Side-chain edits at the interface between a nanobody and a Kutzneria secreted peptidase

The target was a secreted peptidase from Kutzneria sp., or possibly one domain of it: MTAGRDYDRTWNQGVYEAAFAPAGSPPQYSSVRKDDMINIHTPGYADGVAGGWGYGATTKSSHITLYRDGQLVSERSNLFDCLFSDQPAQEATYEAVVDLQQDDTIMPLSSRTSIAWTFRSPHVDGIHPLPLMIVKINPELDSMDTAKANRPLVLPVRIERNPDSGPSEATRVTLDSSYDDGATWHRMPVLKVGDTWYAVTTNATSDGFASLRATAKDRAGNQVEQTFIHAYRVKA

The starting binder was a nanobody (VHH): QVQLQESGGGLVQAGGSLRLSCAASGNISNIEIYGWYRQAPGKEREFVAGIIPGVKNYADSVKGRFTISRDNAKNTVYLQMNSLKPEDTAVYYCAAIDTDDNAEYWGQGTQVTVSS

A model of the two together, with the target as the first chain:
């Protein structure tokens, strides 16, 4: 964060989260269909101001599972990028599920995260970005990624689309909060204002962590679900 | 429990104006977020204009023609619609979030019809 900027910069410090490779990135670092191969670039966290990509030294485990029409196709562990060869040419519904576990003694926030994409994919000629989305959640937190206990918190939510994946817009966003590490979840009210969805929660009364679970669906029926255990701190 | 009621819809010729109102009633505590949305026949509901603390926002298709405003004393938000076009024809919905009760509320909608 740059010091001395306006109010929005102070309040837009976000949840530690995944990001897509920038537009123009090589295909092996991108989430694409290439002919009858699917590459899923395993999302890393933005690792600071520069929005780093991939796994860091704090990652204890990573796992990706691909399903086609509800059936397990393949699963992989400890991979940065996952290429799934020889997919049928016939259009199918795919689900790609990524799970990450961080060393929480070093990185206590977002220590366990998951993201699940649902999309349709047929044979294509050449390289076509997959219609994936990432939910970006930027609650008003202090410099220690902490919100006040027992107070309302507004969470601005934006949808990042895989670059060059087409014009489909997100049409539905949900956000749930948990104050018991995902054992119970409570749906937040959400309204879209402009290109941003605004969700509201009342933080727990005692010190601890808030966990978040988000979904988005676009006009074409593509979906994403993300879970962030220990997304931010709550302190009296 | 908050209830939202839209009013001010109707039939108008292209180039005309309408002013929509959305009155909040019931057990109101702290409404900080309001939005106007519209749904044309056969289309998805879309954002039109909204208020969050310190900011007003407009869809590109209405920017410069529509103005959102609120009257806190009456717990009412307005949508002034000028230079109306046939493509503005839709049911217009008001929605709000009361930040103290963590709930979103929707009105039942008001029809706006813009004739050529």
């Amino acid at each position: 964060m740059t010091a001395g900027r306006d109010y929005d910069r102070t309040w837009n410090q976000g949840v530690y989260e995944a990001a897509f490779a920038p537009a123009g990135s090589p295909p092996q670092y991108s989430s694409v269909r290439k002919d009858d191969m699917i590459n899923i670039h395993t999302p890393g966290y933005a690792d600071g101001v520069a929005g780093g990509w991939g796994y860091g030294a704090t990652t204890k485990s990573s796992h990706i599972t691909l399903y086609r029409d509800g059936q397990l196709v393949s699963e992989r562990s400890n991979l940065f990028d996952c290429l799934f060869s020889d997919q049928p040419a016939q259009e199918a519904t795919y689900e790609a599920v990524v799970d990450l576990q961080q060393d929480d003694t070093i990185m206590p926030l977002s220590s366990r995260t998951s993201i699940a994409w649902t999309f349709r994919s047929p044979h294509v000629d050449g390289i076509h970005p997959l219609p994936l989305m990432i939910v970006k959640i930027n609650p008003e937190l202090d410099s220690m990624d902490t919100a006040k206990a027992n107070r309302p918190l507004v969470l601005p939510v934006r949808i990042e689309r895989n670059p060059d994946s087409g014009p489909s817009e997100a049409t539905r966003v949900t956000l749930d909060s948990s104050y018991d590490d995902g054992a119970t979840w409570h749906r937040m009210p959400v309204l879209k204002v402009g290109d941003t969805w605004y969700a509201v929660t009342t933080n727990a009364t005692s010190d601890g962590f808030a966990s978040l679970r988000a979904t988005a669906k676009d006009r074409a029926g593509n979906q994403v679900e993300q879970t962030f255990i220990h997304a931010y701190r709550v302190k009296a | 429990q908050v209830q939202l009621q839209e009013s001010g819809g109707g039939l108008v010729q292209a180039g005309g104006s309408l002013r929509l109102s959305c009155a909040a009633s019931g057990n109101i505590s702290n409404i900080e977020i309001y939005g106007w949305y519209r749904q044309a026949p056969g289309k998805e509901r879309e954002f039109v204009a909204g208020i969050i603390p310190g900011v007003k926002n407009y869809a590109d298709s209405v920017k410069g023609r529509f103005t959102i405003s609120r009257d806190n004393a009456k717990n009412t938000v307005y949508l002034q619609m000028n230079s109306l076009k046939p493509e503005d024809t839709a049911v217009y919905y008001c929605a709000a979030i009361d930040t103290d009760d963590n709930a979103e509320y929707w009105g039942q909608g008001t029809q706006v019809t813009v004739s050529s």

The site centred on target residues P189 to G194, Y198 and V200, a largely hydrophobic surface of strands and adjoining loops. Binder residues A95, I97 and W106 surrounded target L191, while binder F47, I52 and N57 met target V193. Numbering is sequential along each chain and follows no antibody scheme. All structures and changes in binding were computed, and none was measured. Each trial was compared with the best design so far, called the parent sequence.

In trial 1, I97Q+E104D was predicted to destabilize the complex greatly. In the binder's CDR3, I97 had rested against target P189, V190, L191 and V200, while E104 touched P189 and hydrogen-bonded to the V190 backbone. The variant could not be placed reliably. Polar glutamine may have suited this patch poorly, and aspartate may have been too short to keep the bond.

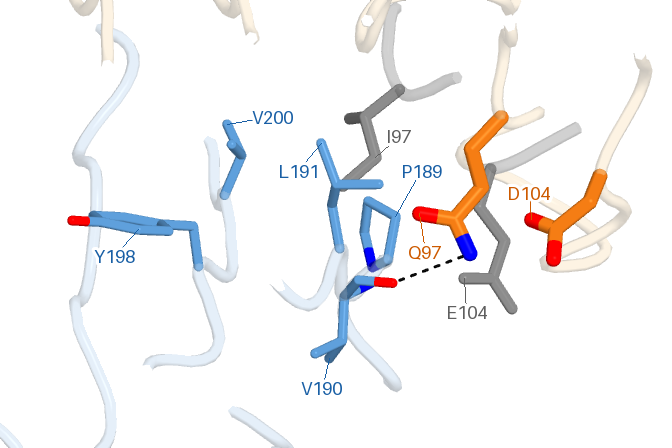
I97Q+E104D, with old side chains in gray, new ones in orange, and target P189, V190, L191, Y198 and V200 in blue. Each close-up shows one of several predicted models, with close polar atoms joined by dashes; the text goes by what most predictions agree on, which may be fewer bonds.

D100N+E104L, in trial 2, was predicted to stabilize the complex and became the parent sequence. Binder position 104 exchanged its P189 contact and backbone hydrogen bond for packing against target L191, while position 100 lost a marginal contact with target P152. Pairing two leucines plausibly helped, although the edits, each removing a negative charge, were not tested separately.

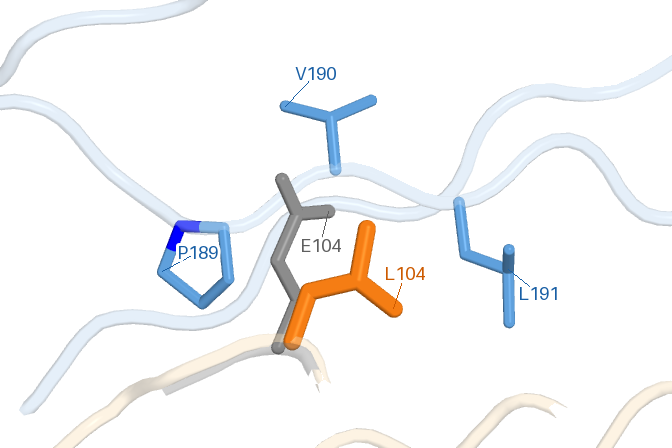
E104L beside target P189, V190 and L191.

Trial 3 introduced I52V+I97L, which was predicted to stabilize the complex and was carried forward. In CDR2, the smaller V52 still met target V193 and Y198, and nearby binder N57 gained contact with target G194. Binder L97 retained target P189, L191 and V200 and also reached Y198, suggesting that leucine's shape fitted this surface more fully.

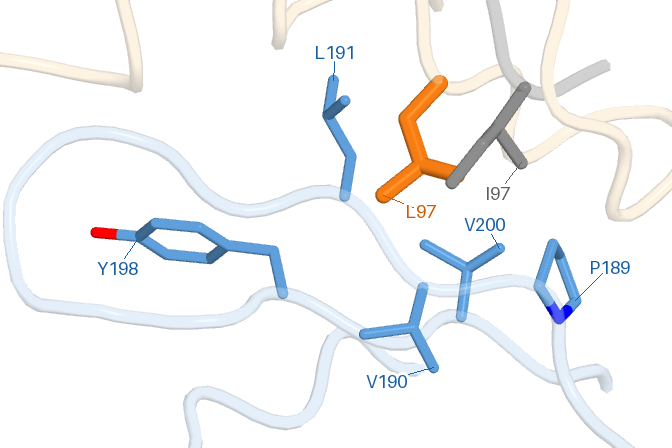
I97L among target P189, V190, L191, Y198 and V200.

For N57I+A95M in trial 4, the prediction was strong destabilization. Binder N57 had lain against target G194, and binder A95 against target L191. No dependable pose emerged, perhaps because methionine crowded L191 or isoleucine fitted poorly beside the target loop.

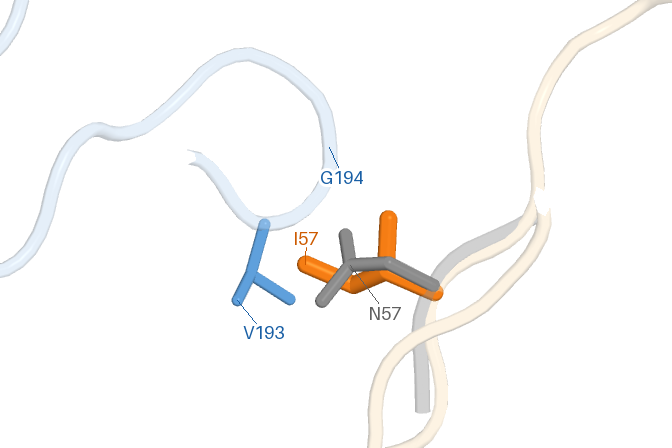
N57I laid onto the earlier design's pose, near target V193 and G194.

Trial 5, L97R+N102D, was predicted to destabilize the complex severely. Binder L97 had occupied the hydrophobic centre, while N102 touched target P189, V200 and T201 and hydrogen-bonded to T202. The variant's placement was uncertain, but the cost of burying charges against nonpolar side chains offered a likely explanation.

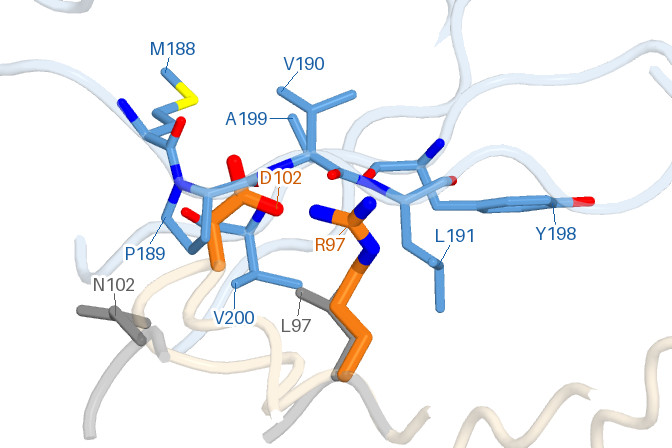
L97R+N102D laid onto the earlier design's pose, with target residues including P189, L191, Y198 and V200.

I51T+L97V was predicted to destabilize the complex in trial 6. Binder position 51 lost its faint contact with target V193, and V97 kept target P189, L191 and V200 but no longer reached Y198. Valine was probably too short to span the patch, though I51T may have contributed.

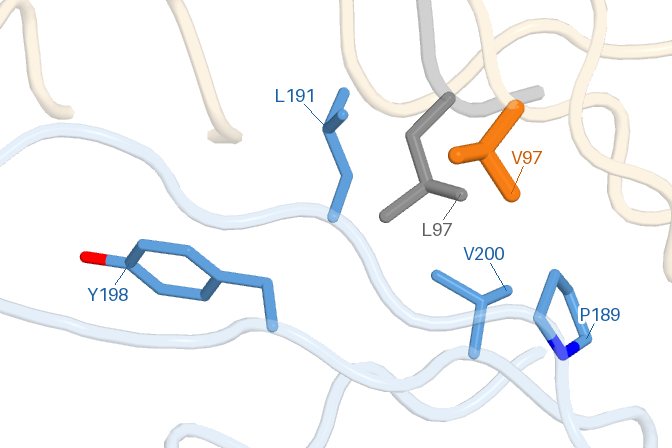
L97V with target P189, L191, Y198 and V200.

In trial 7, V52F+N102L gave a large predicted destabilization. Binder F52 held neither of valine's contacts with target V193 and Y198, and binder N57 left target G194, suggesting that the ring was not accommodated. Binder L102 preserved asparagine's packing but could not form its hydrogen bond to target T202.

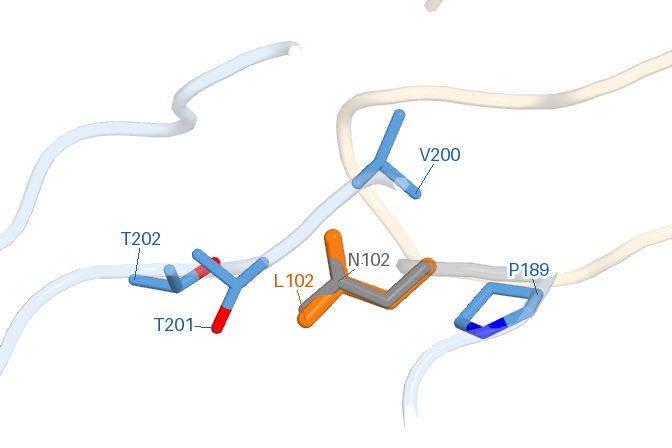
N102L beside target P189, V200, T201 and T202.

Trial 8 combined V52W+L97V and was predicted to destabilize the complex greatly. Both binder positions had touched target Y198, and the variant had no trustworthy pose. Because L97V had appeared in the milder loss of trial 6, tryptophan's bulk at position 52 was the likelier source of the additional damage.

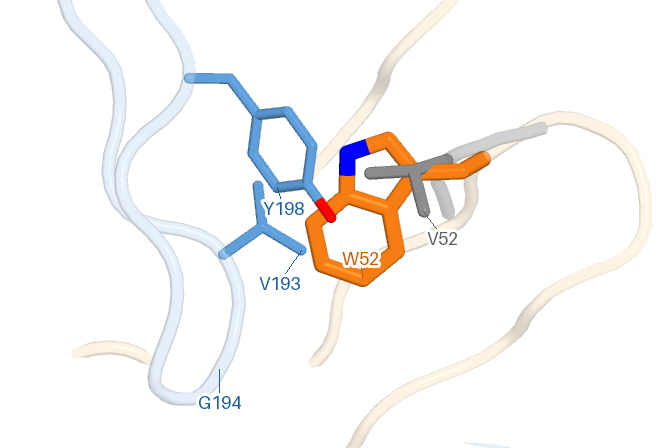
V52W laid onto the earlier design's pose, near target V193, G194 and Y198.

With Y34D+I51V, trial 9 was predicted to destabilize the complex strongly. Both binder residues had only grazed target V193, and the variant could not be positioned with confidence, so the contacts did not explain the result. Replacing an aromatic residue with a charge may have disturbed the nanobody's own packing.

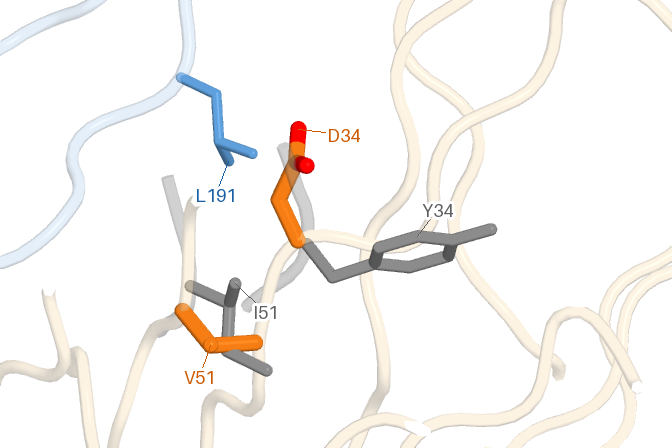
Y34D+I51V laid onto the earlier design's pose, with target L191.

Severe destabilization was the prediction for G50Q+L104N in trial 10. Binder G50 had skimmed target V193, and binder L104 had leaned on target L191. Although no reliable pose was available, glutamine may have lacked room, and asparagine would be a poor partner for leucine.

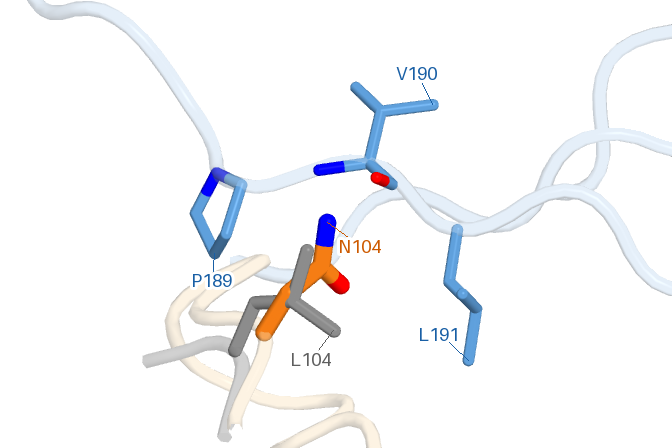
L104N laid onto the earlier design's pose, near target P189, V190 and L191.

In trial 11, T99P+L104I left predicted stability about unchanged and was not kept. Binder position 99 moved from target V200 to P152 and V154, while I104 touched target P189 and V190 as well as L191. Binder N102 switched its hydrogen bond from target T202 to the T201 backbone. Losses may have offset the gains, since binder L97 left P189 and binder E44 lost a salt bridge to target R219.

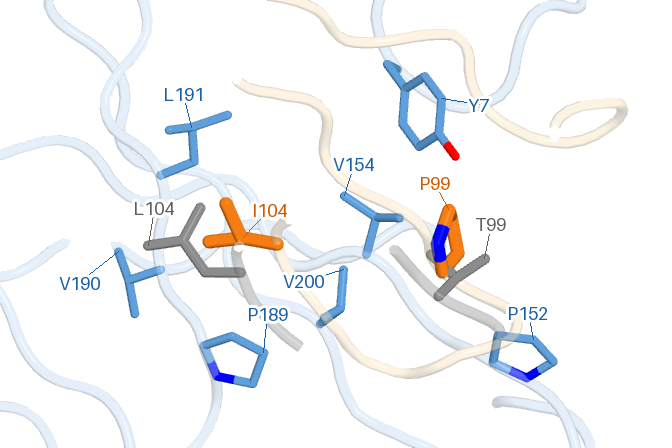
T99P+L104I with target residues including P152, V154, P189, L191 and V200.

G50F+L104W, in trial 12, was predicted to destabilize the complex greatly. Large rings replaced the binder's glycine near target V193 and its leucine against target L191, and no convincing arrangement resulted. Either ring could have overfilled the available space.

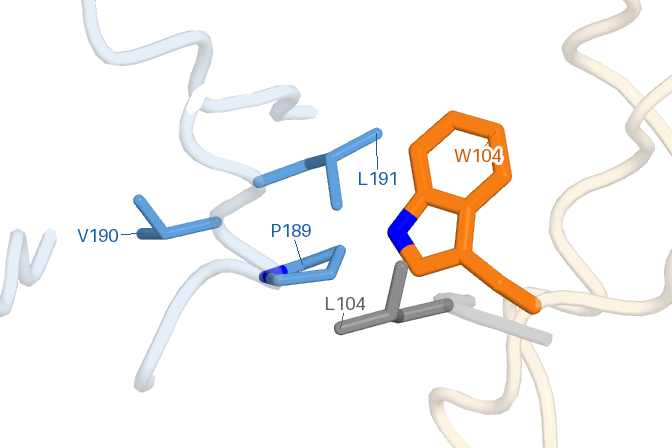
L104W beside target P189, V190 and L191.

Trial 13, N30H+N102P, was predicted to stabilize the complex, and both edits entered the parent sequence. Binder position 30, in CDR1, had no persistent target contact before or after. Binder P102 gave up the hydrogen bond to target T202 but kept P189, V200 and T201, while binder T99 gained target V154. Proline may have stiffened CDR3 in a suitable shape, although its effect was not isolated.

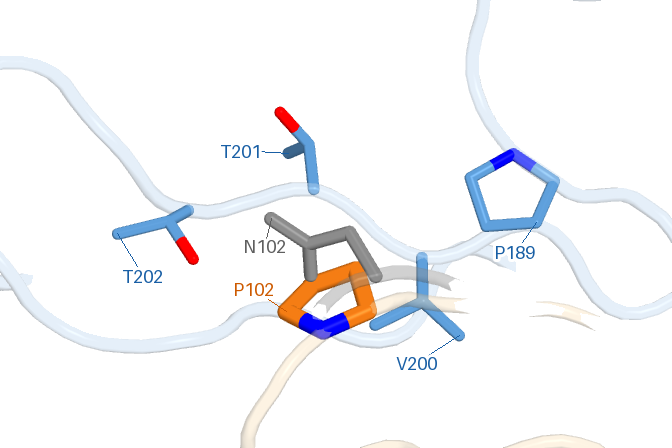
N102P beside target P189, V200, T201 and T202.

N57L+A103W brought a large predicted destabilization in trial 14. Binder N57 had contacted target V193 and G194, whereas binder A103 only brushed target P189. The variant's pose was unresolved, leaving both lost polarity at 57 and excess bulk at 103 as possible causes.

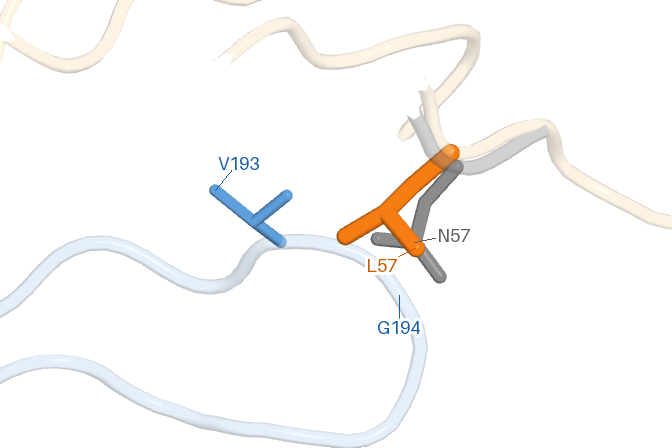
N57L laid onto the earlier design's pose, near target V193 and G194.

In trial 15, P53G+D98N made no appreciable difference to predicted stability, and the parent sequence stayed. Binder position 53 traded glancing contacts with target T2, R5 and Y7 for a backbone-to-backbone hydrogen bond with G4, perhaps offset by binder N57 leaving target G194. Binder position 98 remained at the fringe of target V200.

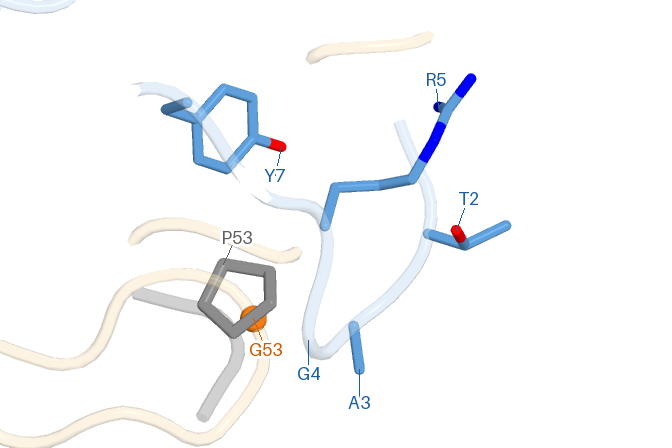
P53G with target T2, A3, G4, R5 and Y7.

N57Y+P102D was predicted to destabilize the complex in trial 16. Binder Y57 kept target V193, lost G194, and both packed against and hydrogen-bonded to Y198. Binder D102 lost target V200 but hydrogen-bonded to H186 and T201. Binder E32 and P53 reached target V154, which binder T99 left for T201. The new bonds may not have repaid the cost of desolvating aspartate and losing proline's rigidity.

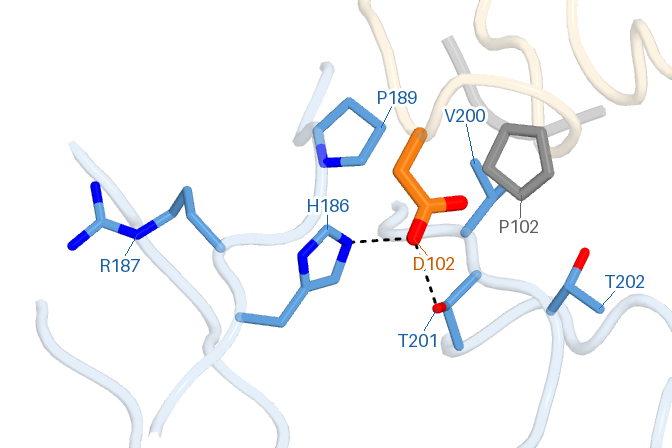
P102D with target residues including H186, P189, V200 and T201.

Trial 17, A103P+L104R, was predicted to destabilize the complex strongly. Binder A103 had lightly touched target P189, and binder L104 had packed against target L191. The variant lacked a reliable pose. Arginine may have brought a charge against L191, or proline may have distorted the loop.

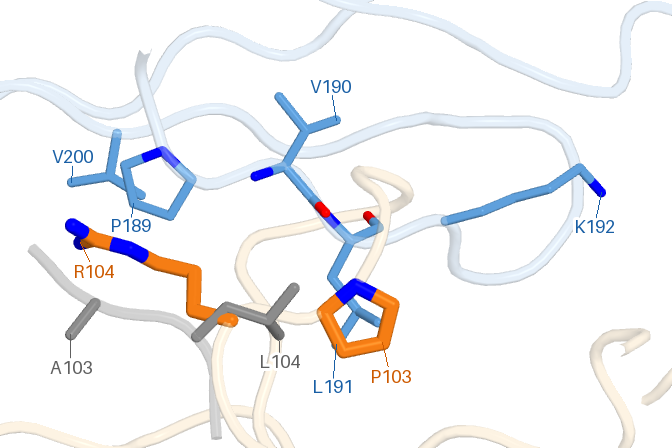
A103P+L104R laid onto the earlier design's pose, near target P189, V190, L191, K192 and V200.

The best design overall came from trial 13 and carried N30H+I52V+I97L+D100N+N102P+E104L. Its interface was modelled with confidence, and its complex was predicted to be far more stable than the starting one.

Its sequence was: QVQLQESGGGLVQAGGSLRLSCAASGNISHIEIYGWYRQAPGKEREFVAGIVPGVKNYADSVKGRFTISRDNAKNTVYLQMNSLKPEDTAVYYCAALDTNDPALYWGQGTQVTVSS

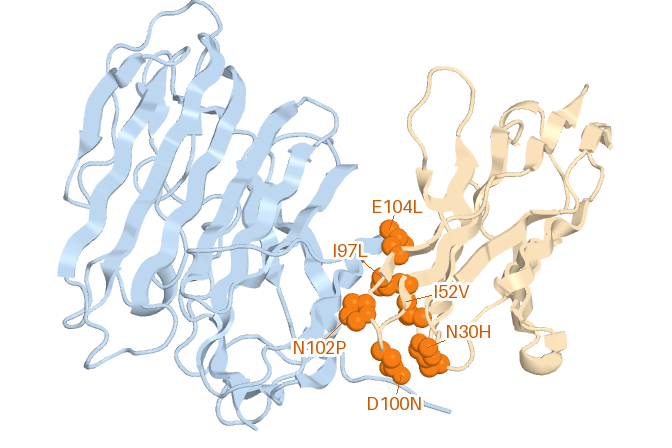
The whole final complex, with the target in pale blue, the binder in pale orange, and side chains that differ from the start as orange spheres.

Taken together, the predictions favored a binder that covered target P189, L191, V193, Y198 and V200 with moderately sized nonpolar side chains, although paired edits left each individual preference an inference. In CDR3, they favored leucine at 97 to span the patch, leucine or possibly isoleucine at 104 against L191, and proline at 102 against P189, V200 and T201. In CDR2, they favored compact valine at 52 and asparagine at 57, both beside V193. Unchanged binder residues completed the interface: Y37, A95 and W106 around L191, F47 on V193 and G194, I33 on Y198, and T99 on V154 and V200, with Y37 also hydrogen-bonding to the target's K192 backbone.

The predictions disfavored variants with polar, charged or shorter side chains at binder position 97, aromatic rings at 52 or 104, aspartate at 102, or the tested replacements for G50 and N57. Additional hydrogen bonds did not ensure greater predicted stability, and a close hydrophobic fit appeared to matter more.